# A nanobody against ribosome maturation factor RimP

The target is ribosome maturation factor RimP from Longimonas.

Target sequence: MPNDASAPTTLDEKIRAVVASVLRPTEYFLVDIEIRGHRGTRVVEIFVDGDDGIGHDDLAAISRDVGFELDVDEVVPGSYTLDVSSPGIKRPLTAPRQYQKNVGRELRIKYDDPDDGSTQYDVVTLTAADNETVTIELPSGSTHTLPYHAIERAKIELPW

Starting nanobody, numbered sequentially along the chain: QVQLVESGGGLVQPGGSLRLSCAASGSFSSIHEMGWYRQAPGEQRESVASMTSDGTATYADSVKGRFTISRDNAKNTVALQMNSLKPEDTAVYYCHAMIMDENSARQYWGQGTQVTVSS

The two are predicted to dock like this:
């Protein structure tokens, strides 16, 4: 008998599936989720963003739609608080699509050198990003293509 | 840290009226939207009425003309005047609030209050 391997099995996976369904017809994407607390006191935080940001009306609509779907399917046992947020520009990049939307910008990045594994800390230009890798150009003109797991932290480099 | 407390439910005959009330307390900057949802046995929870802080009200088609939502922003309360009640209005009614700040939308629910319309 085939397993239902496509079905979500954890609370995190179930919430991600709901969010994906709500976001599918929109221009917005899931950045991350965080679940805190215990049954009856849980806080479900969902971080969403768009290539040009996300406005208050769309954030409210997404929150409403996610809340409805979570309740219909009784995904979260017990009482919970739902918090749908957008990340600020100063938050570190975490999702591949955040990197993709910021191609052409400078990053302050901490990463492992793909050749020797040594930790590097540079201000670089983000020249390309896809779902699996990021390409950066160092001030020297050298380039690296990094898998996301090689990046410990990356932030948009701000002029101040 | 936000609590919503409903009151005003009960048993009423068809054609009767009830007024639901809900107060929000706790730590929050402002409440973007307050309103009422309901859930009948075996059915999905549905929106009944909501009001944004600027006073814009939205109603489900099934209750338009019979229900009136009002809000007191200073007291963080919302009320639902339900007139011409029908057996189909029988449900648990939940107070709902959406609190927005610059980067987030948070939703809170009351415990629910039973409304029963019985012939």
């Amino acid at each position: 008998m085939p397993n239902d391997a496509s079905a979500p099995t954890t609370l995190d996976e179930k919430i991600r599936a709901v969010v994906a369904s709500v976001l599918r017809p929109t221009e917005y994407f899931l950045v991350d989720i965080e679940i805190r607390g215990h049954r009856g006191t849980r806080v479900v935080e969902i971080f969403v963003d768009g290539d040009d940001g996300i406005g208050h009306d769309d954030l409210a609509a997404i929150s409403r739609d996610v809340g409805f779907e979570l309740d219909v399917d009784e995904v979260v046992p017990g009482s919970y608080t739902l918090d749908v947020s957008s990340p600020g520009i100063k938050r570190p990049l975490t999702a591949p699509r955040q990197y993709q939307k910021n191609v052409g910008r400078e990053l302050r990045i901490k990463y492992d050198d793909p050749d020797d594994g040594s930790t590097q800390y540079d201000v670089v230009t983000l020249t390309a990003a896809d779902n699996e890798t990021v390409t950066i150009e160092l001030p020297s003109g050298s380039t690296h293509t990094l898998p996301y797991h090689a990046i410990e932290r990356a932030k948009i480099e701000l002029p101040w | 840290q936000v609590q919503l407390v409903e009151s005003g439910g009960g048993l009423v005959q068809p054609g009767g009226s009830l007024r639901l009330s809900c107060a929000a307390s706790g730590s929050f900057s402002s409440i973007h939207e307050m309103g009422w949802y309901r859930q009948a046995p075996g059915e999905q929870r549905e929106s009944v009425a909501s009001m944004t802080s600027d006073g814009t009200a939205t109603y489900a088609d099934s209750v338009k003309g019979r229900f009136t939502i009002s809000r007191d922003n200073a007291k963080n309360t919302v009320a639902l005047q339900m007139n011409s009640l029908k057996p189909e209005d029988t449900a648990v009614y939940y107070c709902h609030a959406m609190i927005m700040d610059e980067n987030s939308a948070r939703q809170y629910w009351g415990q629910g209050t039973q409304v029963t319309v019985s012939s």

All structures here are computed, and every change in binding is a prediction rather than a measurement.

## CDR3 beside the target's strand

Round 1 makes the mutation N103R in the binder's CDR3, where the asparagine forms a backbone-to-backbone hydrogen bond with target S86. The change is predicted to be beneficial and is carried forward. Arginine keeps that bond and also rests against target G88. Its longer side chain probably helps by reaching a stretch of loop that glycine leaves exposed.

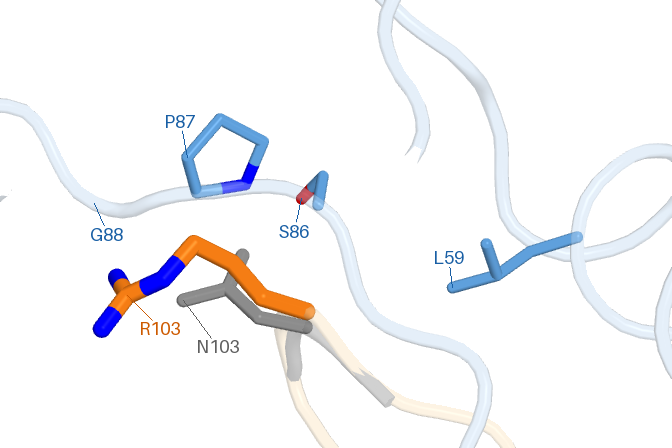
N103R near target S86, P87 and G88, with the old side chain gray, the new one orange and target residues blue. Dashes in these pictures mark polar contacts in a single prediction; the text follows the consensus of the predictions, so the two can differ.

Round 2 combines D101E + R103Y + Y108S. Binder D101 has a backbone hydrogen bond to target H56, R103 contacts S86 and G88, and Y108 grazes T81. Computed binding goes down, and the set is dropped. Y103 keeps the S86 bond but misses G88, E101 only brushes H56, and S108 has no stable partner. Binder M100 also leaves target A60, and the cost cannot be assigned to any one mutation.

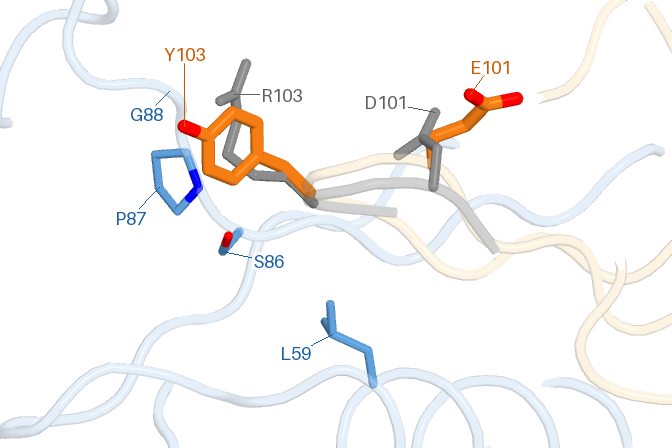
R103Y and D101E, with target L59, S86, P87 and G88.

Round 3 tests R106P, replacing an arginine that lies against D83 in the target's strand. This is expected to reduce affinity, so arginine stays. Proline still touches D83, and the backbone of binder A105 gains a hydrogen bond to target S63. The contacts do not explain the loss, but proline may suit a strand-pairing segment poorly, since it restricts the backbone and lacks an amide hydrogen.

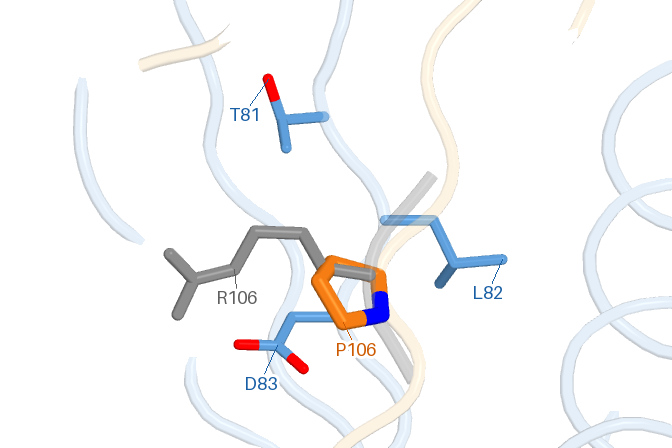
R106P beside target T81, L82 and D83.

Round 4 replaces the same arginine, still against target D83, through R106V. The mutation is expected to enhance affinity and joins N103R in the best design so far. Valine preserves the D83 contact, while binder R103 adds a hydrogen bond to the backbone of target S86. Valine's preference for extended conformations may steady the segment, and a positive charge appears unnecessary here despite the acidic neighbor.

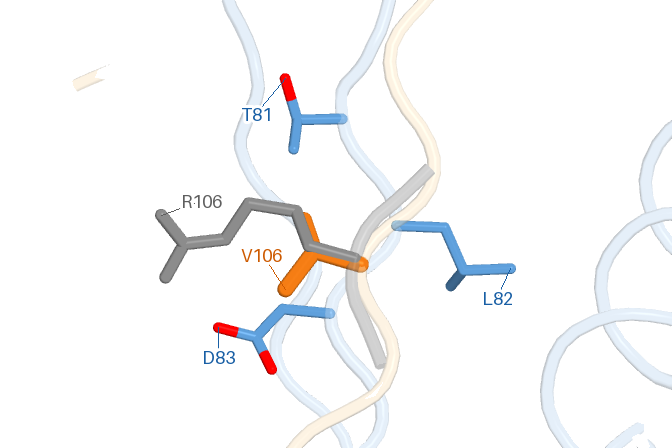
R106V beside target T81, L82 and D83.

Round 5 introduces R103K + A105E + Y108L. Binder R103 contacts target S86 through G88, A105 sits against L59 and pairs with the backbone of V84, and Y108 leans on T81. The combination is predicted to be strongly deleterious and is discarded. No reliable binding arrangement emerges. Crowding a charged glutamate against L59 is a plausible cause, although the other two mutations may contribute.

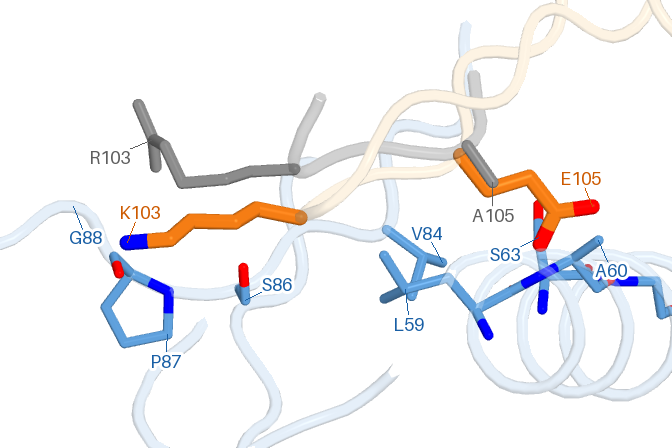
A105E and R103K overlaid on the earlier design's pose, near target L59, A60, S63, V84 and S86.

## Side chains facing the target's helix

Round 6 makes M98V in CDR3, where methionine spans A60 and R64 of the target's helix. Computed binding falls sharply, and methionine is retained. Valine reaches only A60. Binder H32, E33 and M100 pick up contacts along the helix, but D101, S104 and Y108 lose theirs with target H56, S85 and T81. The shorter, branched side chain seems to shift how the whole loop sits.

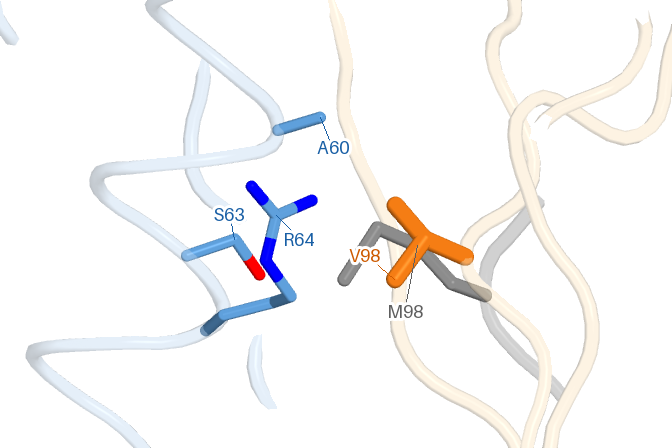
M98V facing target A60, S63 and R64.

Round 7 tries E33P + M98W + S104A. E33, in the binder's CDR1, forms a salt bridge with target R64, M98 covers A60 and R64, and S104 touches S85. A large reduction in affinity is expected, and none of the three is kept. The complex cannot be modelled with confidence. Removing the salt bridge or forcing a bulky ring against the helix could each be costly, but the effects are not separated.

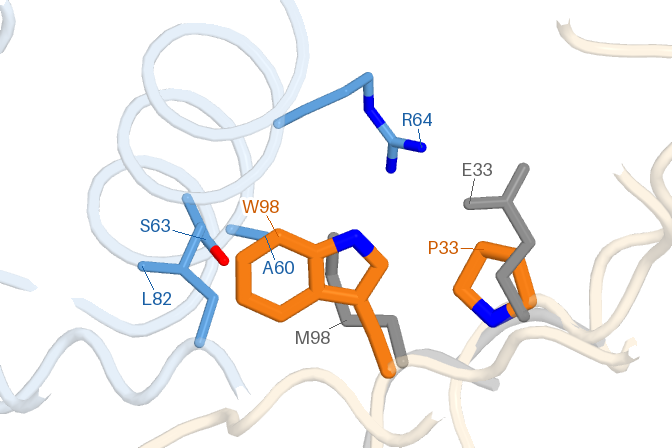
M98W and E33P overlaid on the earlier design's pose, with target A60, S63, R64 and L82.

Round 8 brings together H32R + D101Y + V106N. Binder H32 makes only glancing contact with target R64, D101 bonds to H56 through its backbone, and V106 rests on D83. Computed binding goes up, and all three enter the best design so far. R32 forms a salt bridge with target D57 and lies against A60, though it also nears the like charge of R64. Y101 and N106 preserve their predecessors' contacts, while binder R45 and A105 gain packing against target D71 and A60. The new charge pair is an attractive explanation, but this round alone cannot establish it.

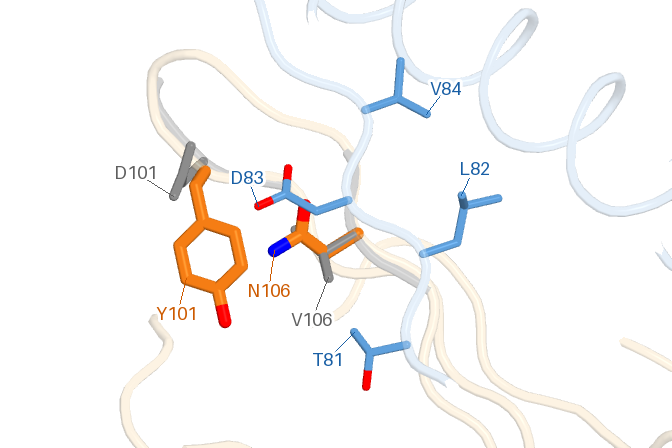
V106N and D101Y, with target T81, L82, D83 and V84.

## The flanks of the interface

Round 9 removes a hydroxyl group with Y108F, late in CDR3, where the tyrosine rests on target T81. The mutation is predicted to be highly deleterious and is set aside. Phenylalanine still meets T81, and binder M98 and Q107 gain contacts with target S63 and L82, while framework R45 loses its packing on target D71. These modest shifts do not account for so large a penalty. The hydroxyl may support the loop in a way the contacts do not reveal.

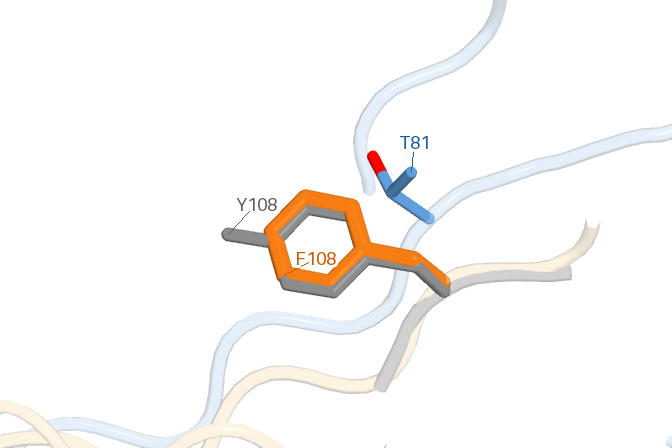
Y108F next to target T81.

Round 10 applies R32H, restoring the original CDR1 residue in place of the arginine that contacts target D57 and A60. Computed binding drops steeply, so R32 remains. Histidine scarcely reaches D57, and binder R45, A105 and Y108 lose packing against target D71, A60 and T81. This single reversal shows that arginine matters in the predictions, probably because its length and charge secure the D57 salt bridge and outweigh any repulsion from R64.

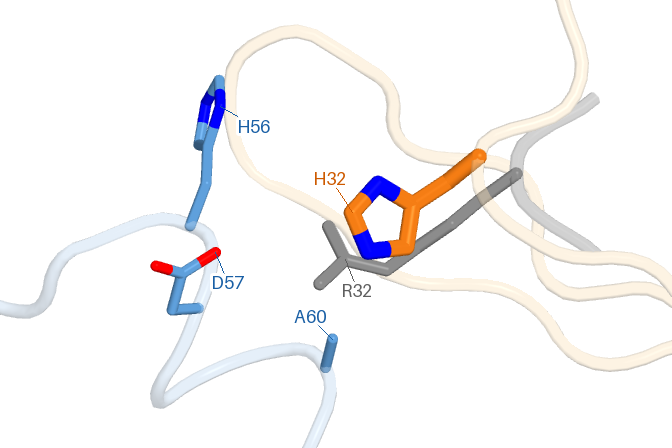
R32H near target H56, D57 and A60.

## Along the paired segment of CDR3

Round 11 tests S104D, at the binder serine that nestles against target S85. It is expected to reduce affinity greatly and is not adopted. No dependable pose is found for the variant. Aspartate is larger than serine and would bring negative charge near target D83, so crowding, repulsion or both may be responsible.

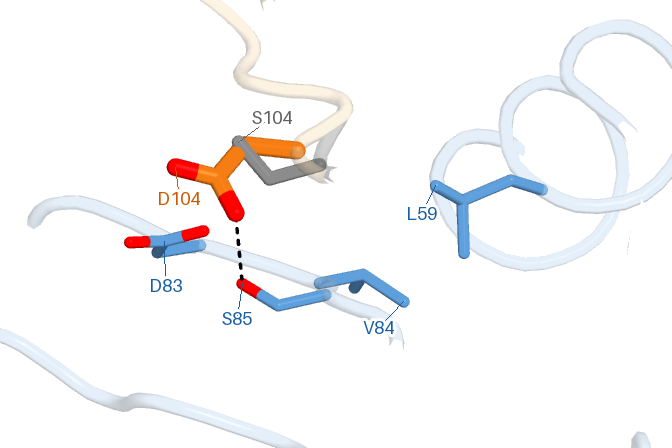
S104D among target L59, D83, V84 and S85.

Round 12 lengthens a side chain with N106Q, where the binder's asparagine lies against target D83. The change is predicted to be neutral, and asparagine stays. Glutamine adds a hydrogen bond to D83, but binder A105 loses its contact with target A60 and its backbone bond to S63. Gain and loss may cancel, a reminder that a new hydrogen bond need not improve the interface as a whole.

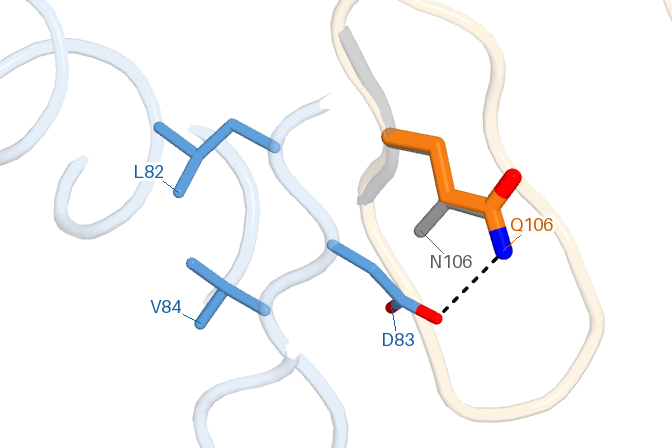
N106Q beside target L82, D83 and V84.

Round 13 returns to the serine against target S85 with S104Y. Computed binding goes down by a wide margin, and serine is kept. Again the binder cannot be placed with confidence. Since both an uncharged ring and an acid fare badly here, limited room or a need for serine's own geometry is a simpler explanation than charge alone.

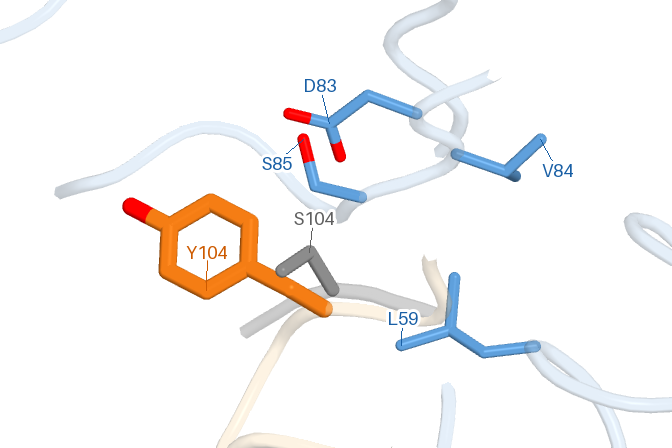
S104Y among target L59, D83, V84 and S85.

Round 14 makes R103P, replacing the arginine that hydrogen-bonds to the backbone of target S86 and touches G88. A severe loss of affinity is expected, and the mutation is dropped. The variant yields no trustworthy complex. Proline cannot donate a backbone hydrogen bond or match arginine's reach, so it probably disrupts the pairing with S86 that asparagine, arginine and tyrosine all maintain.

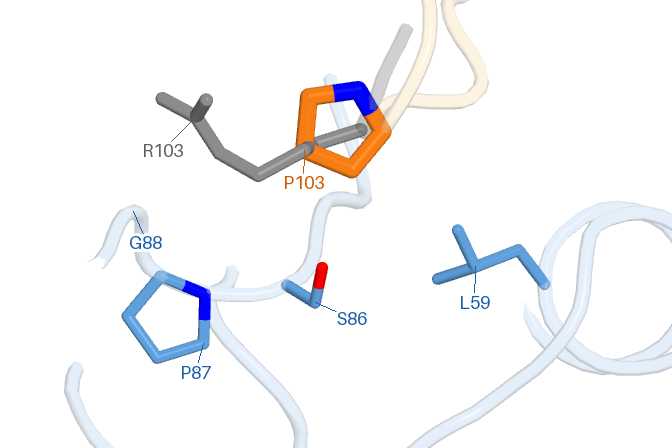
R103P near target L59, S86, P87 and G88.

Round 15 tries A105N. The binder's alanine fits against target L59 and A60, while its backbone bonds to S63 and V84. This mutation is predicted to be strongly deleterious, so alanine remains. Asparagine keeps the V84 pairing, touches A60 and S63 and hydrogen-bonds to S63, but loses L59. A polar amide is probably a poor substitute for a methyl group in this tight, partly hydrophobic space between helix and strand.

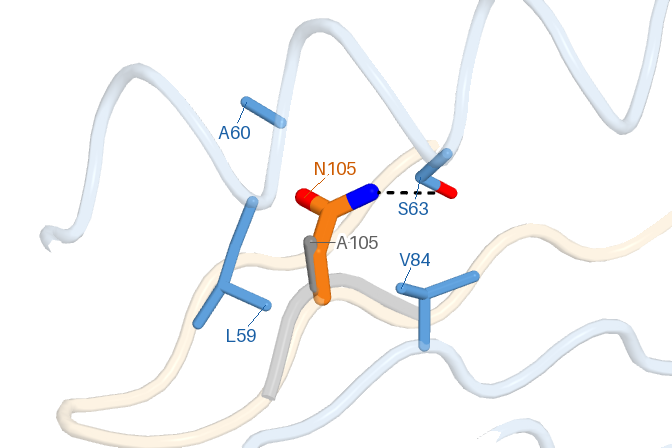
A105N among target L59, A60, S63 and V84.

Round 16 introduces Y108D at the tyrosine lying on target T81. Computed binding goes down, and the mutation is not retained. Aspartate hardly meets T81, and framework Q44 and R45 lose packing against target V72 and D71. The loss is smaller than with phenylalanine, so ring contact alone cannot explain this position. Tyrosine's combination of a ring and a polar tip may be what suits it.

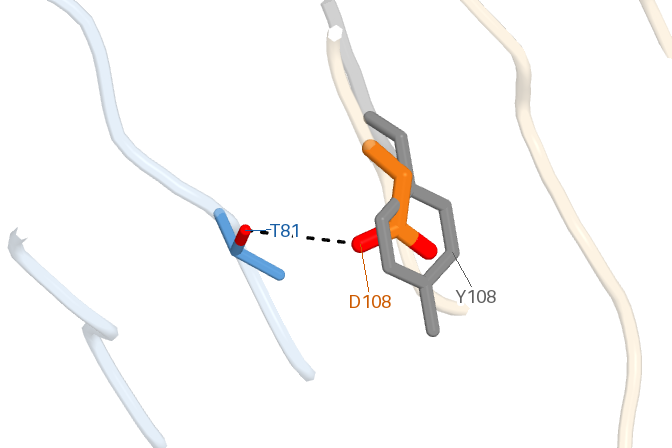
Y108D next to target T81.

## What RimP wants from a binder

The best design overall comes from round 8 and differs from the start by H32R + D101Y + N103R + R106N. It has a confidently modelled interface and is predicted to bind far better than the starting nanobody.

Final sequence: QVQLVESGGGLVQPGGSLRLSCAASGSFSSIREMGWYRQAPGEQRESVASMTSDGTATYADSVKGRFTISRDNAKNTVALQMNSLKPEDTAVYYCHAMIMYERSANQYWGQGTQVTVSS

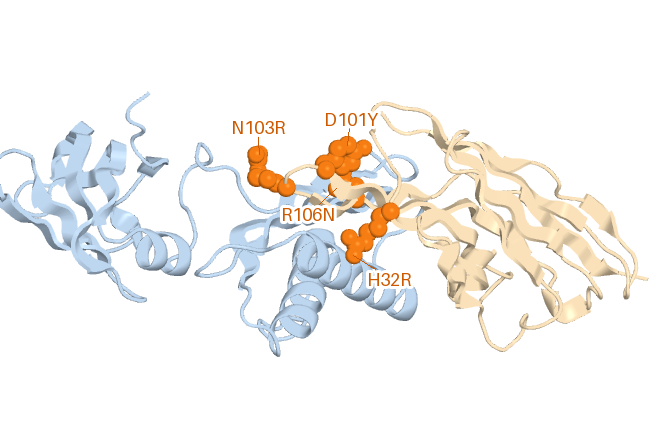
The final complex, with the target pale blue, the binder pale orange and side chains that differ from the start as orange spheres.

The predictions favor a CDR3 that runs alongside the target's strand, with binder positions 103, 105 and 107 pairing with the backbones of target S86, V84 and L82. Within this segment they favor a long arginine at 103 to reach target G88, small serine and alanine at 104 and 105, and tyrosine at 108 against target T81. Position 106 is more permissive, accepting valine, asparagine or glutamine.

On the target's helix, the favored binder residues are arginine at 32 for D57 and a flexible methionine at 98 across A60 and R64. Salt bridges from binder E33 to target R64 and from binder R45 to target D71 complete the modelled interface, along with binder M100 against H56 and A60, although none of these is tested alone. The separate value of binder Y101 is also unknown.

The predictions argue against proline at binder positions 103 and 106, larger side chains at 104 and 105, shorter ones at 32 and 98, and replacing Y108, even with phenylalanine.